The starting design is a nanobody that rests its first two binding loops against a cupin type-2 domain-containing protein from Bacillota. All structures and binding outcomes here are computed predictions of the interface, and none has been tested by experiment.

Target: MSKSKIEERLFKISELACFDPNEGKKSFFYETDKTAGALWCLEPGQSVFKHSHTTSDDLWICVQGTGTFYPGHDEEVEITKGDLIISRPGEQHGMKNTGDERFVFVGVAGPHPMDLIVHD

Starting binder: QVQLVESGGGLVQPGGSLRLSCAASGRGIDFYAMNWVRQPPGKGLEWVSGISPGGTIATYADSVEGRFTIIRDNDKKMVYLQMTSLKTEDTAVYYCARTGGGGGYFDYEGQGTQVTVSS

Here is the predicted structure of the unmutated complex.
């Protein structure tokens, strides 16, 4: 029932975006027992460390700025507004804001919650 | 390096309240569902409560539902367990734990915090 009020379903990136001066900031905008969504906000030079998940798909959608994606195997790929990245179980993914302006991407993942394996 | 540190335990009378805290460190703690588990005297570990990575979905063991509230603050890297209406059966060492890979296990690394409920 219920409950499906528009303010629980409609989110504006400009209102969600939140930056931390010390590290890249992840801000969840929804969670269910199946999937979750979050906004990643990176000032120039900030990163999301390279990691993978054992059971979940992780979809990243770039909505502002330009950065560098790290899929593993010492590869670097430029990612900009409008680009989509899927990372399936076992696939490494990391990101760095290598540009001069703020870099923002959306992450949607499931099954939720995810585990985490950190890679160097 | 210690990644989870529990505090806030103590001696309290039945009907009393306590708030337990878990300070987390290390990368990626906000990717994990977090839990409180407890070990009563002479018994094995039992799950008490869990909270989703974003802090919006909380679950409870039947024995504590309605009396305990789990909360997390990802900006401060803290997990809390607010306990009210405490009973002698709640006496245990309480540990903060993340959900292990694959969802079937709890990883705990702290010394725990002792809660003793007695008159």
């Amino acid at each position: 029932m219920s409950k499906s009020k528009i303010e629980e379903r409609l989110f504006k990136i400009s209102e969600l975006a939140c930056f931390d001066p010390n590290e890249g900031k992840k801000s969840f905008f929804y969670e269910t027992d199946k999937t979750a969504g979050a906004l990643w906000c990176l000032e120039p030079g900030q990163s999301v460390f390279k990691h993978s998940h054992t059971t979940s798909d992780d979809l990243w959608i770039c909505v502002q700025g330009t950065g560098t994606f790290y899929p593993g195997h010492d590869e670097e790929v430029e990612i900009t507004k409008g680009d989509l990245i899927i990372s399936r179980p076992g696939e490494q993914h990391g990101m760095k804001n290598t540009g001069d302006e703020r870099f923002v991407f959306v992450g949607v993942a499931g099954p939720h919650p995810m585990d985490l394996i950190v890679h160097d | 390096q210690v990644q989870l540190v529990e505090s806030g335990g103590g001696l309290v009378q039945p009907g009393g309240s306590l708030r337990l805290s878990c300070a987390a460190s290390g990368r990626g703690i906000d990717f994990y569902a977090m839990n409180w588990v407890r070990q009563p005297p002479g018994k094995g570990l039992e799950w008490v409560s869990g909270i989703s990575p974003g802090g919006t979905i909380a679950t409870y063991a039947d024995s504590v539902e309605g009396r305990f509230t789990i909360i997390r603050d990802n900006d401060k890297k803290m997990v809390y367990l607010q306990m009210t209406s405490l009973k002698t059966e709640d006496t245990a060492v309480y540990y903060c734990a993340r959900t292990g890979g694959g969802g079937g296990y709890f990883d705990y690394e702290g010394q725990g915090t002792q809660v003793t409920v007695s008159s």

Numbering runs sequentially along each chain, not by an antibody scheme. In the binder's first loop, Phe31 sits in a largely aromatic pocket around target Trp40, with binder Tyr32 alongside. The second loop, from Ser52 to Ile57, surrounds target Glu31 with hydrogen bonds. Binder Arg27 and Asp75 form salt bridges to target Asp120 and Lys25, respectively. Each variant is built on, and compared with, the best binder so far, called the reference.

Phe31→Leu changes the residue lying against target Trp40, His51, His53, Met114 and Leu116. The variant is expected to be a weaker binder. It cannot be placed reliably on the target; perhaps short, branched leucine fits the pocket poorly.

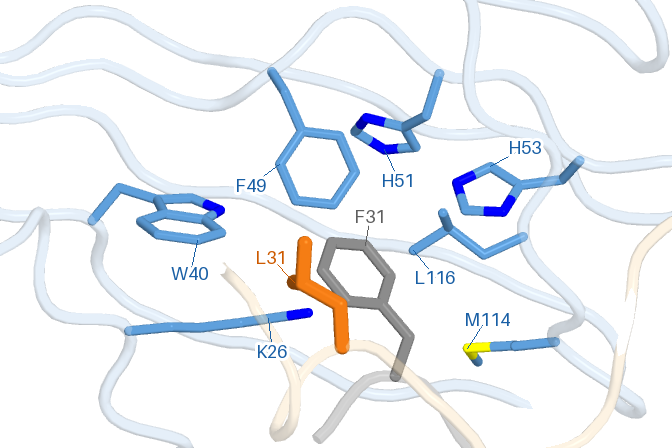
Phe31→Leu, with the old side chain gray, the new one orange and target residues, including Trp40, His51 and Leu116, blue. Throughout, dashed lines are the polar contacts of just the one model drawn; the discussion ignores those that don't recur across predictions.

Tyr32→Met/Gly54→Asn/Gly101→Ala replaces a tyrosine hydrogen-bonded to the backbone of target Leu116, a glycine whose backbone bonds to target Glu31, and another that grazes target Asp115. A much weaker binder is expected. Its position on the target is uncertain, and no single replacement can be blamed.

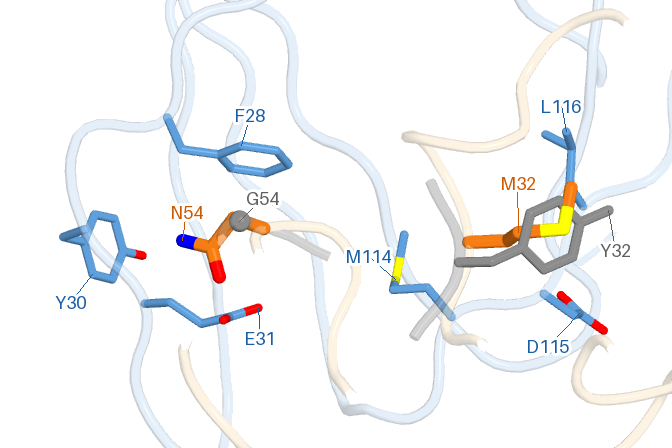
Gly54→Asn and Tyr32→Met near target Phe28, Glu31 and Leu116.

In Tyr32→Phe/Ile57→Tyr/Gly102→Pro, the tyrosine bonds to target Leu116, the isoleucine lies on target Glu31 and Thr32, and the glycine skims target Thr54 and Asp115. This variant is expected to bind more weakly. Phe32 keeps the packing but has no hydroxyl for the hydrogen bond, Tyr57 hardly reaches the target, and Pro102 makes no lasting contact. Any of these may contribute.

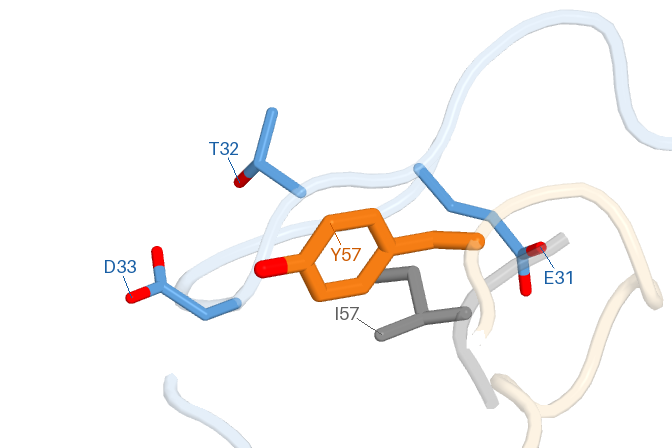
Ile57→Tyr beside target Glu31, Thr32 and Asp33.

Ser52→Asn/Pro53→His alters a serine that hydrogen-bonds to target Glu31 and a proline nestled against target Phe28, His112 and Pro113. The expected result is a far weaker binder. No dependable arrangement emerges, possibly because the larger side chains crowd a closely fitted loop.

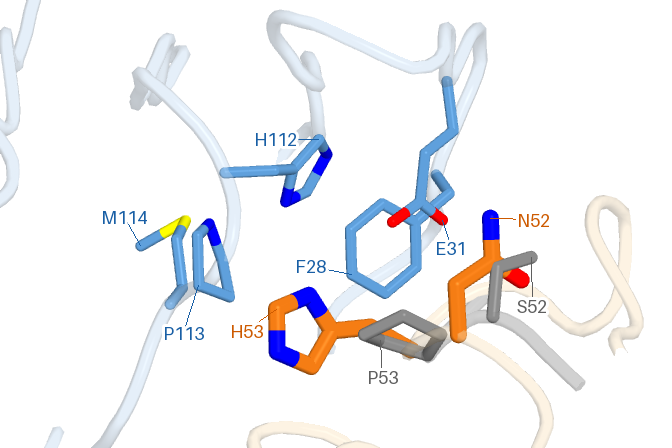
Pro53→His and Ser52→Asn near target Phe28, Glu31 and His112.

Phe31→Met/Thr56→Ser/Ile57→Leu changes the pocket residue, a threonine hydrogen-bonded to target Glu31, and the isoleucine on target Glu31 and Thr32. Binding is expected to be about the same, so the reference stays. Met31 occupies the pocket, Ser56 still bonds to the glutamate, and Leu57 shifts to target Asp33 and His112. Gains and losses may cancel: a salt bridge forms to target Glu23, while the one to target Asp120 disappears.

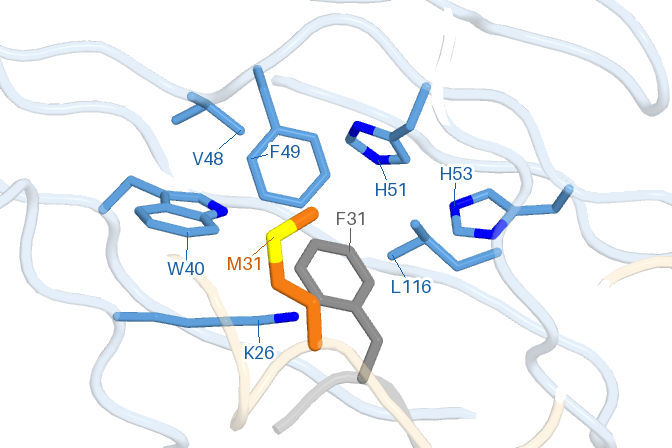
Phe31→Met among target Trp40, Val48, Phe49 and His51.

Ala33→Val/Thr56→Ser replaces an alanine touching target Pro113 and the threonine bonded to target Glu31. The variant is expected to be a stronger binder and becomes the reference. Both new residues keep those contacts, and binder Lys77 gains a salt bridge to target Glu23. Valine may cover the nonpolar proline ring more fully, though neither replacement is tried alone.

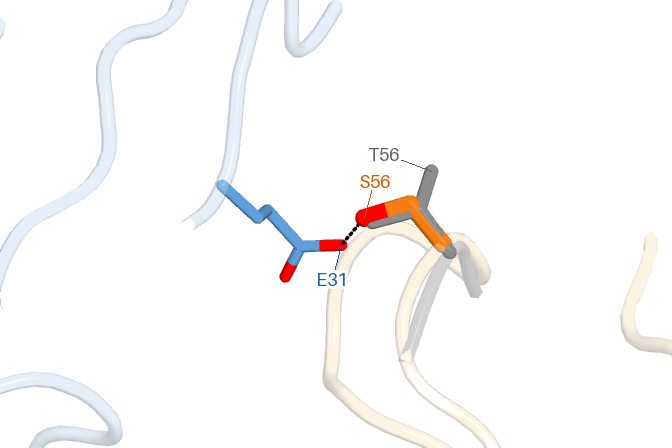
Thr56→Ser beside target Glu31.

Phe106→Leu affects a residue with no persistent target contact. Expected binding is essentially unchanged, and the replacement is not kept. Leucine also stays clear of the target, which probably explains the indifference.

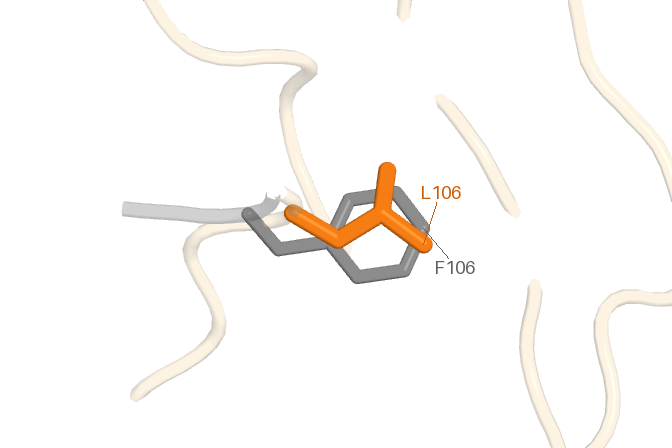
Phe106→Leu, with no target residue close enough to draw.

Ser52→Asn/Gly54→Met/Ser56→Asn changes residues that each hydrogen-bond to target Glu31. A far weaker binder is expected. The model finds no convincing placement. A carboxylate needs well-aimed hydrogen-bond donors, and small residues may be what lets this loop supply them.

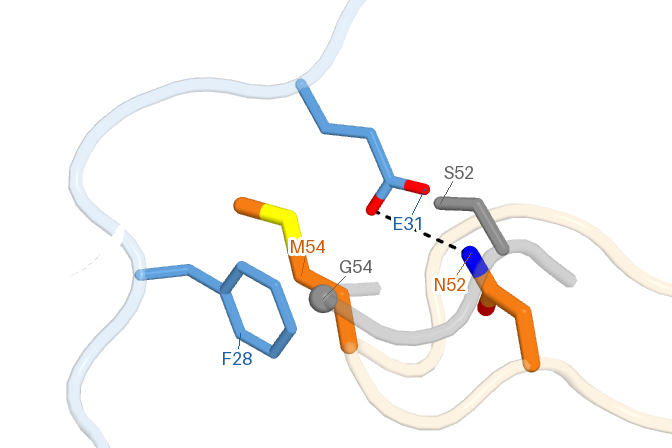
Gly54→Met and Ser52→Asn near target Phe28 and Glu31.

Tyr32→Trp/Ser52→Tyr/Gly54→Thr enlarges the residue resting on target Leu116, along with the serine and glycine bonded to target Glu31. This is expected to be a much weaker binder. Trp32 adds target Phe49, Thr54 bonds to the glutamate, and Tyr52 trades its hydrogen bond for broad packing. Meanwhile, binder Phe31 loses target His51, His53 and Met114, suggesting that the added bulk shifts it in the pocket. New contacts do not necessarily improve an interface.

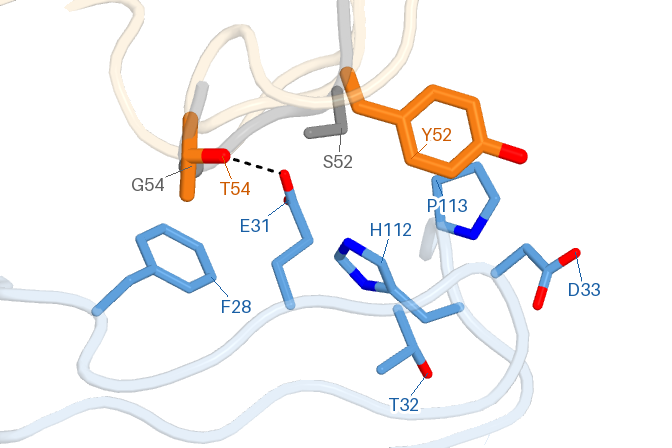
Ser52→Tyr and Gly54→Thr near target Phe28, Glu31, Asp33 and His112.

Pro53→Asn changes only the proline against target Phe28, His112 and Pro113. Binding is expected to be far weaker. No trustworthy complex results, so the reason is conjecture: proline may both stiffen the loop and offer a nonpolar surface, neither of which asparagine does well.

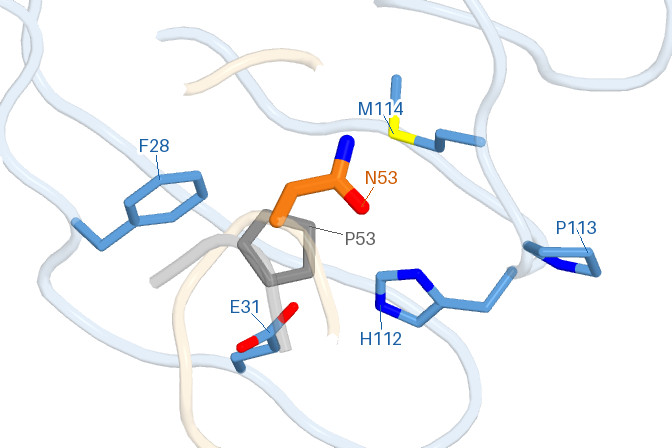
Pro53→Asn near target Phe28, His112 and Pro113.

Pro53→Lys/Gly102→Tyr replaces that same proline and a glycine brushing target Asp115. The variant is expected to be a much weaker binder. Its contacts cannot be assigned with confidence, and losing the proline could be explanation enough.

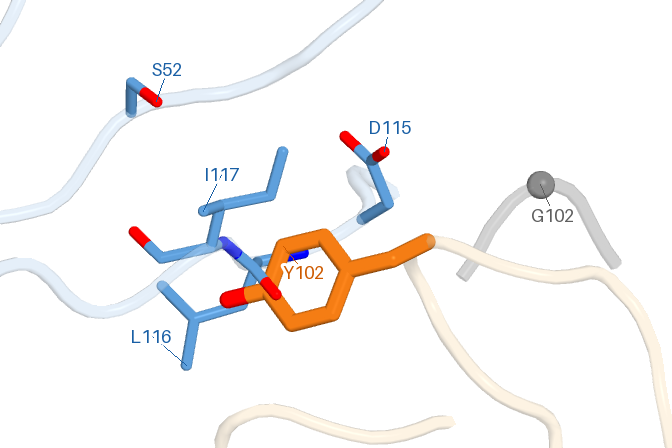
Gly102→Tyr laid onto the reference pose, near target Asp115, Leu116 and Ile117.

Arg27→Gly/Pro53→Leu/Gly102→Lys revisits both positions and removes an arginine that lies on target Phe49 and pairs with target Asp120. Far weaker binding is expected. There is no reliable structure to inspect, but removing the salt bridge may compound the loss of proline.

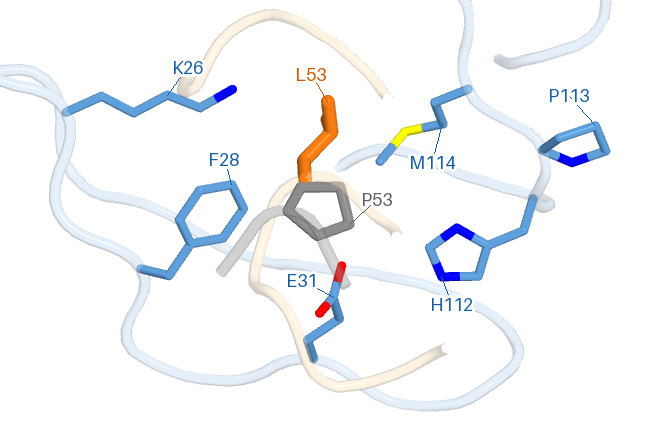
Pro53→Leu near target Phe28, Glu31, His112 and Pro113.

Phe31→Met, now alone, replaces the ring touching target Trp40, His51, His53, Met114 and Leu116. It is expected to give a stronger binder and is carried forward. Methionine keeps target Trp40, His51 and Leu116, gives up the others and gains target Phe49. Its flexible, unbranched chain may follow the aromatic walls better than phenylalanine or leucine can, and sulfur often interacts favorably with aromatic rings.

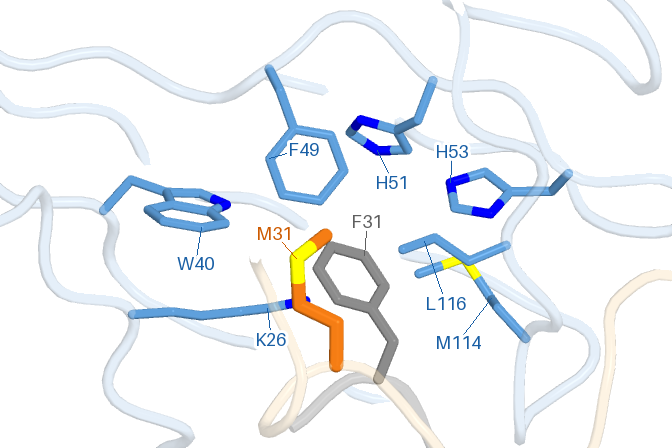
Phe31→Met among target Trp40, Phe49, His51 and Leu116.

In Asp30→Ser/Gly100→Ile/Gly102→Pro, the aspartate grazes target Phe28, Gly100 grazes target Asp115, and the Gly102 backbone now hydrogen-bonds to that same target aspartate. A weaker binder is expected. Ser30 and Ile100 make only marginal contact, while Pro102 lies against target Thr54 and Ile117. Proline has no backbone NH to donate, so the lost bond is a plausible cause.

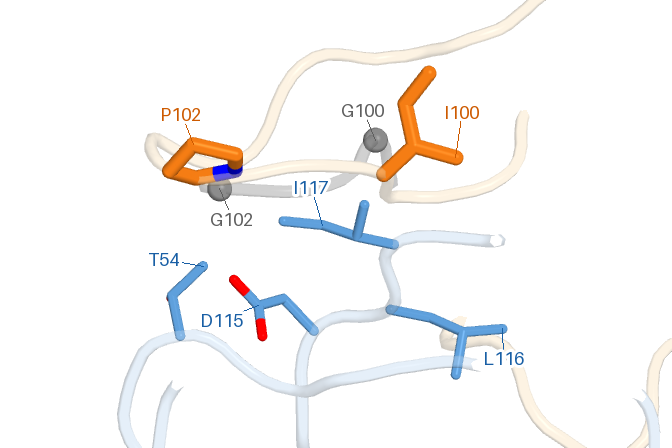
Gly102→Pro and Gly100→Ile near target Thr54, Asp115, Leu116 and Ile117.

Ile29→Phe/Asp30→Ser/Ile57→Leu changes a residue without stable target contact, the aspartate near target Phe28, and the isoleucine on target Glu31 and Thr32. Expected to be a stronger binder, this variant becomes the reference. Phe29 stays off the target, Ser30 touches it lightly, and Leu57 keeps the same partners. The contacts do not explain the gain.

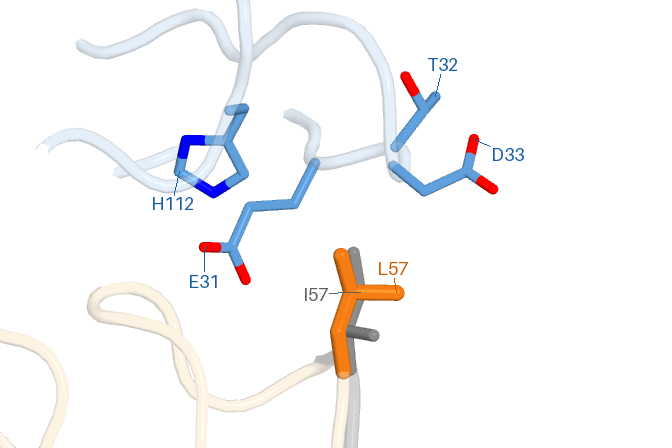
Ile57→Leu beside target Glu31, Thr32, Asp33 and His112.

Pro53→Leu/Gly101→Leu replaces the proline, now on target Phe28 and His112, and a glycine skimming target Asp115 to Ile117. The expectation is a much weaker binder. Leu53 meets target Phe28 and Met114, and Leu101 meets target Asp115 and Ile117. However, binder Val33 leaves target Pro113 and binder Leu57 leaves target Glu31, suggesting that the loops sit differently.

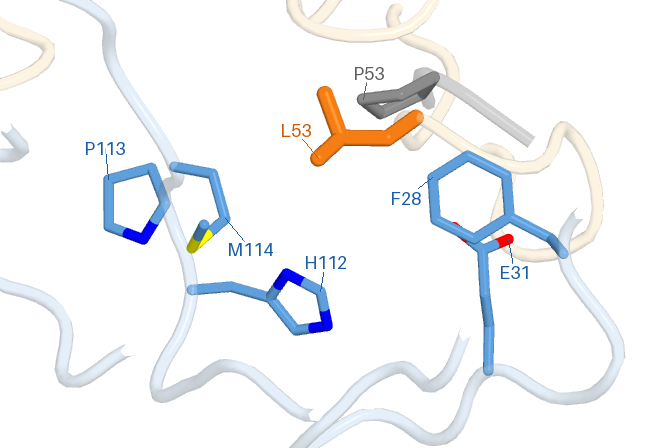
Pro53→Leu near target Phe28, His112 and Met114.

Gly28→Glu/Met31→Leu/Ser56→Phe alters a glycine close to target Glu23 and Phe49, the pocket methionine, and a serine bonded to target Glu31. It is expected to bind far more weakly. Although Glu28 bonds to the backbone of target Phe49, Leu31 exchanges target His51 for Lys26, and Phe56 retains only the backbone hydrogen bond to target Glu31. Disturbing both main contact sites probably outweighs the new bond.

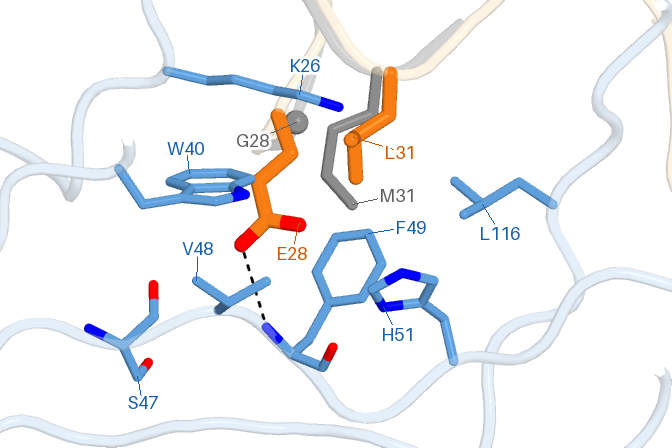
Met31→Leu and Gly28→Glu near target Lys26, Trp40, Phe49 and His51.

Met31→Lys/Tyr32→Val replaces the methionine in the pocket and the tyrosine on target Leu116. A much weaker binder is expected. No well-defined complex appears. Burying a charge in this pocket is likely to be costly, and valine may be too short to stand in for tyrosine.

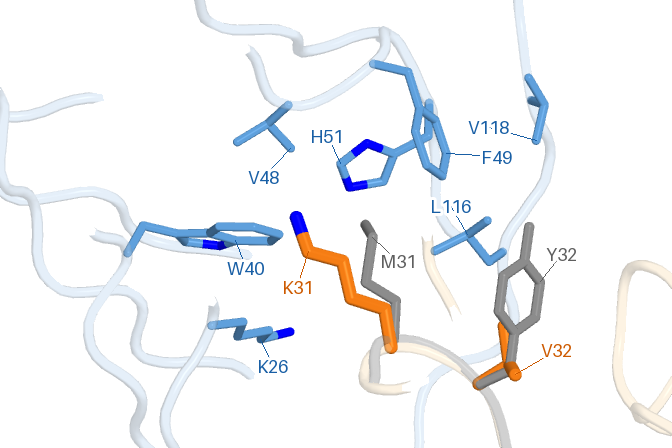
Met31→Lys and Tyr32→Val laid onto the reference pose, near target Trp40, Phe49 and Leu116.

Gly28→Trp/Ser30→Asp/Met31→Leu changes the glycine near target Phe49, a serine brushing target Lys26 and Phe28, and the pocket methionine. The variant is expected to be a far weaker binder. Trp28 rests on target Val48 and Phe49, Asp30 remains peripheral, and Leu31 again misses target His51. This agrees with leucine fitting poorly, though the other replacements may share the blame.

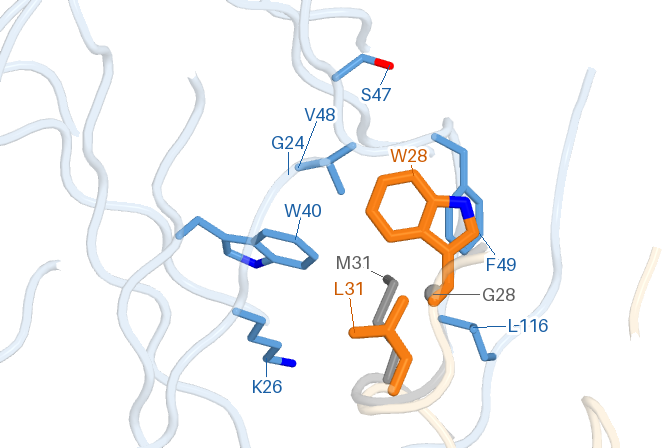
Met31→Leu and Gly28→Trp near target Trp40, Val48, Phe49 and Leu116.

The best design overall carries Ile29→Phe/Asp30→Ser/Phe31→Met/Ala33→Val/Thr56→Ser/Ile57→Leu. Its interface is predicted with confidence, and it is expected to be a much stronger binder than the starting design.

Final binder: QVQLVESGGGLVQPGGSLRLSCAASGRGFSMYVMNWVRQPPGKGLEWVSGISPGGSLATYADSVEGRFTIIRDNDKKMVYLQMTSLKTEDTAVYYCARTGGGGGYFDYEGQGTQVTVSS

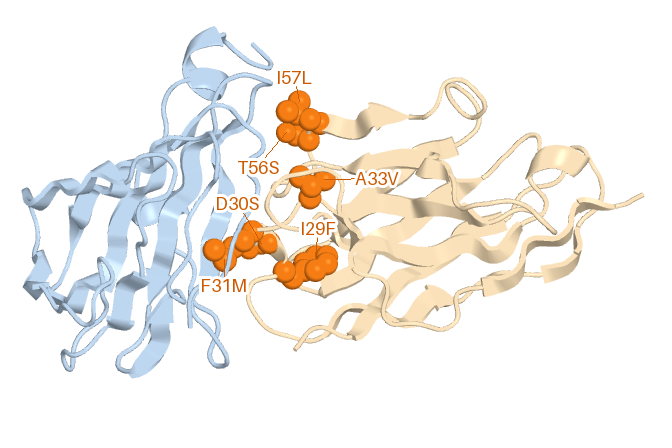
The whole final complex, with the target pale blue, the binder pale orange and side chains that differ from the start as orange spheres.

The predictions favor a binder with two anchors. One is a flexible, nonpolar side chain at position 31, among target Trp40, Phe49, His51 and Leu116. Methionine does best there, and it is the only replacement shown to help by itself. The other is a compact loop around target Glu31, with hydrogen bonds from the small hydroxyl side chains of binder Ser52 and Ser56 and from the backbone at positions 54 to 56. Within that loop, Pro53 lies against target Phe28 and His112.

Around these anchors, the favored design sets Tyr32 on target Leu116, Val33 on target Pro113, and Leu57 on target Glu31 and Thr32. Binder Arg27, Asp75 and Lys77 complement the charges of target Asp120, Lys25 and Glu23, and the backbone of binder Gly102 bonds to target Asp115. The predictions argue most directly against replacing Pro53 or putting leucine at position 31. On the less certain evidence of combined replacements, they also disfavor lysine at 31, larger side chains at 52, 54 and 56, and giving up Tyr32 or Gly102.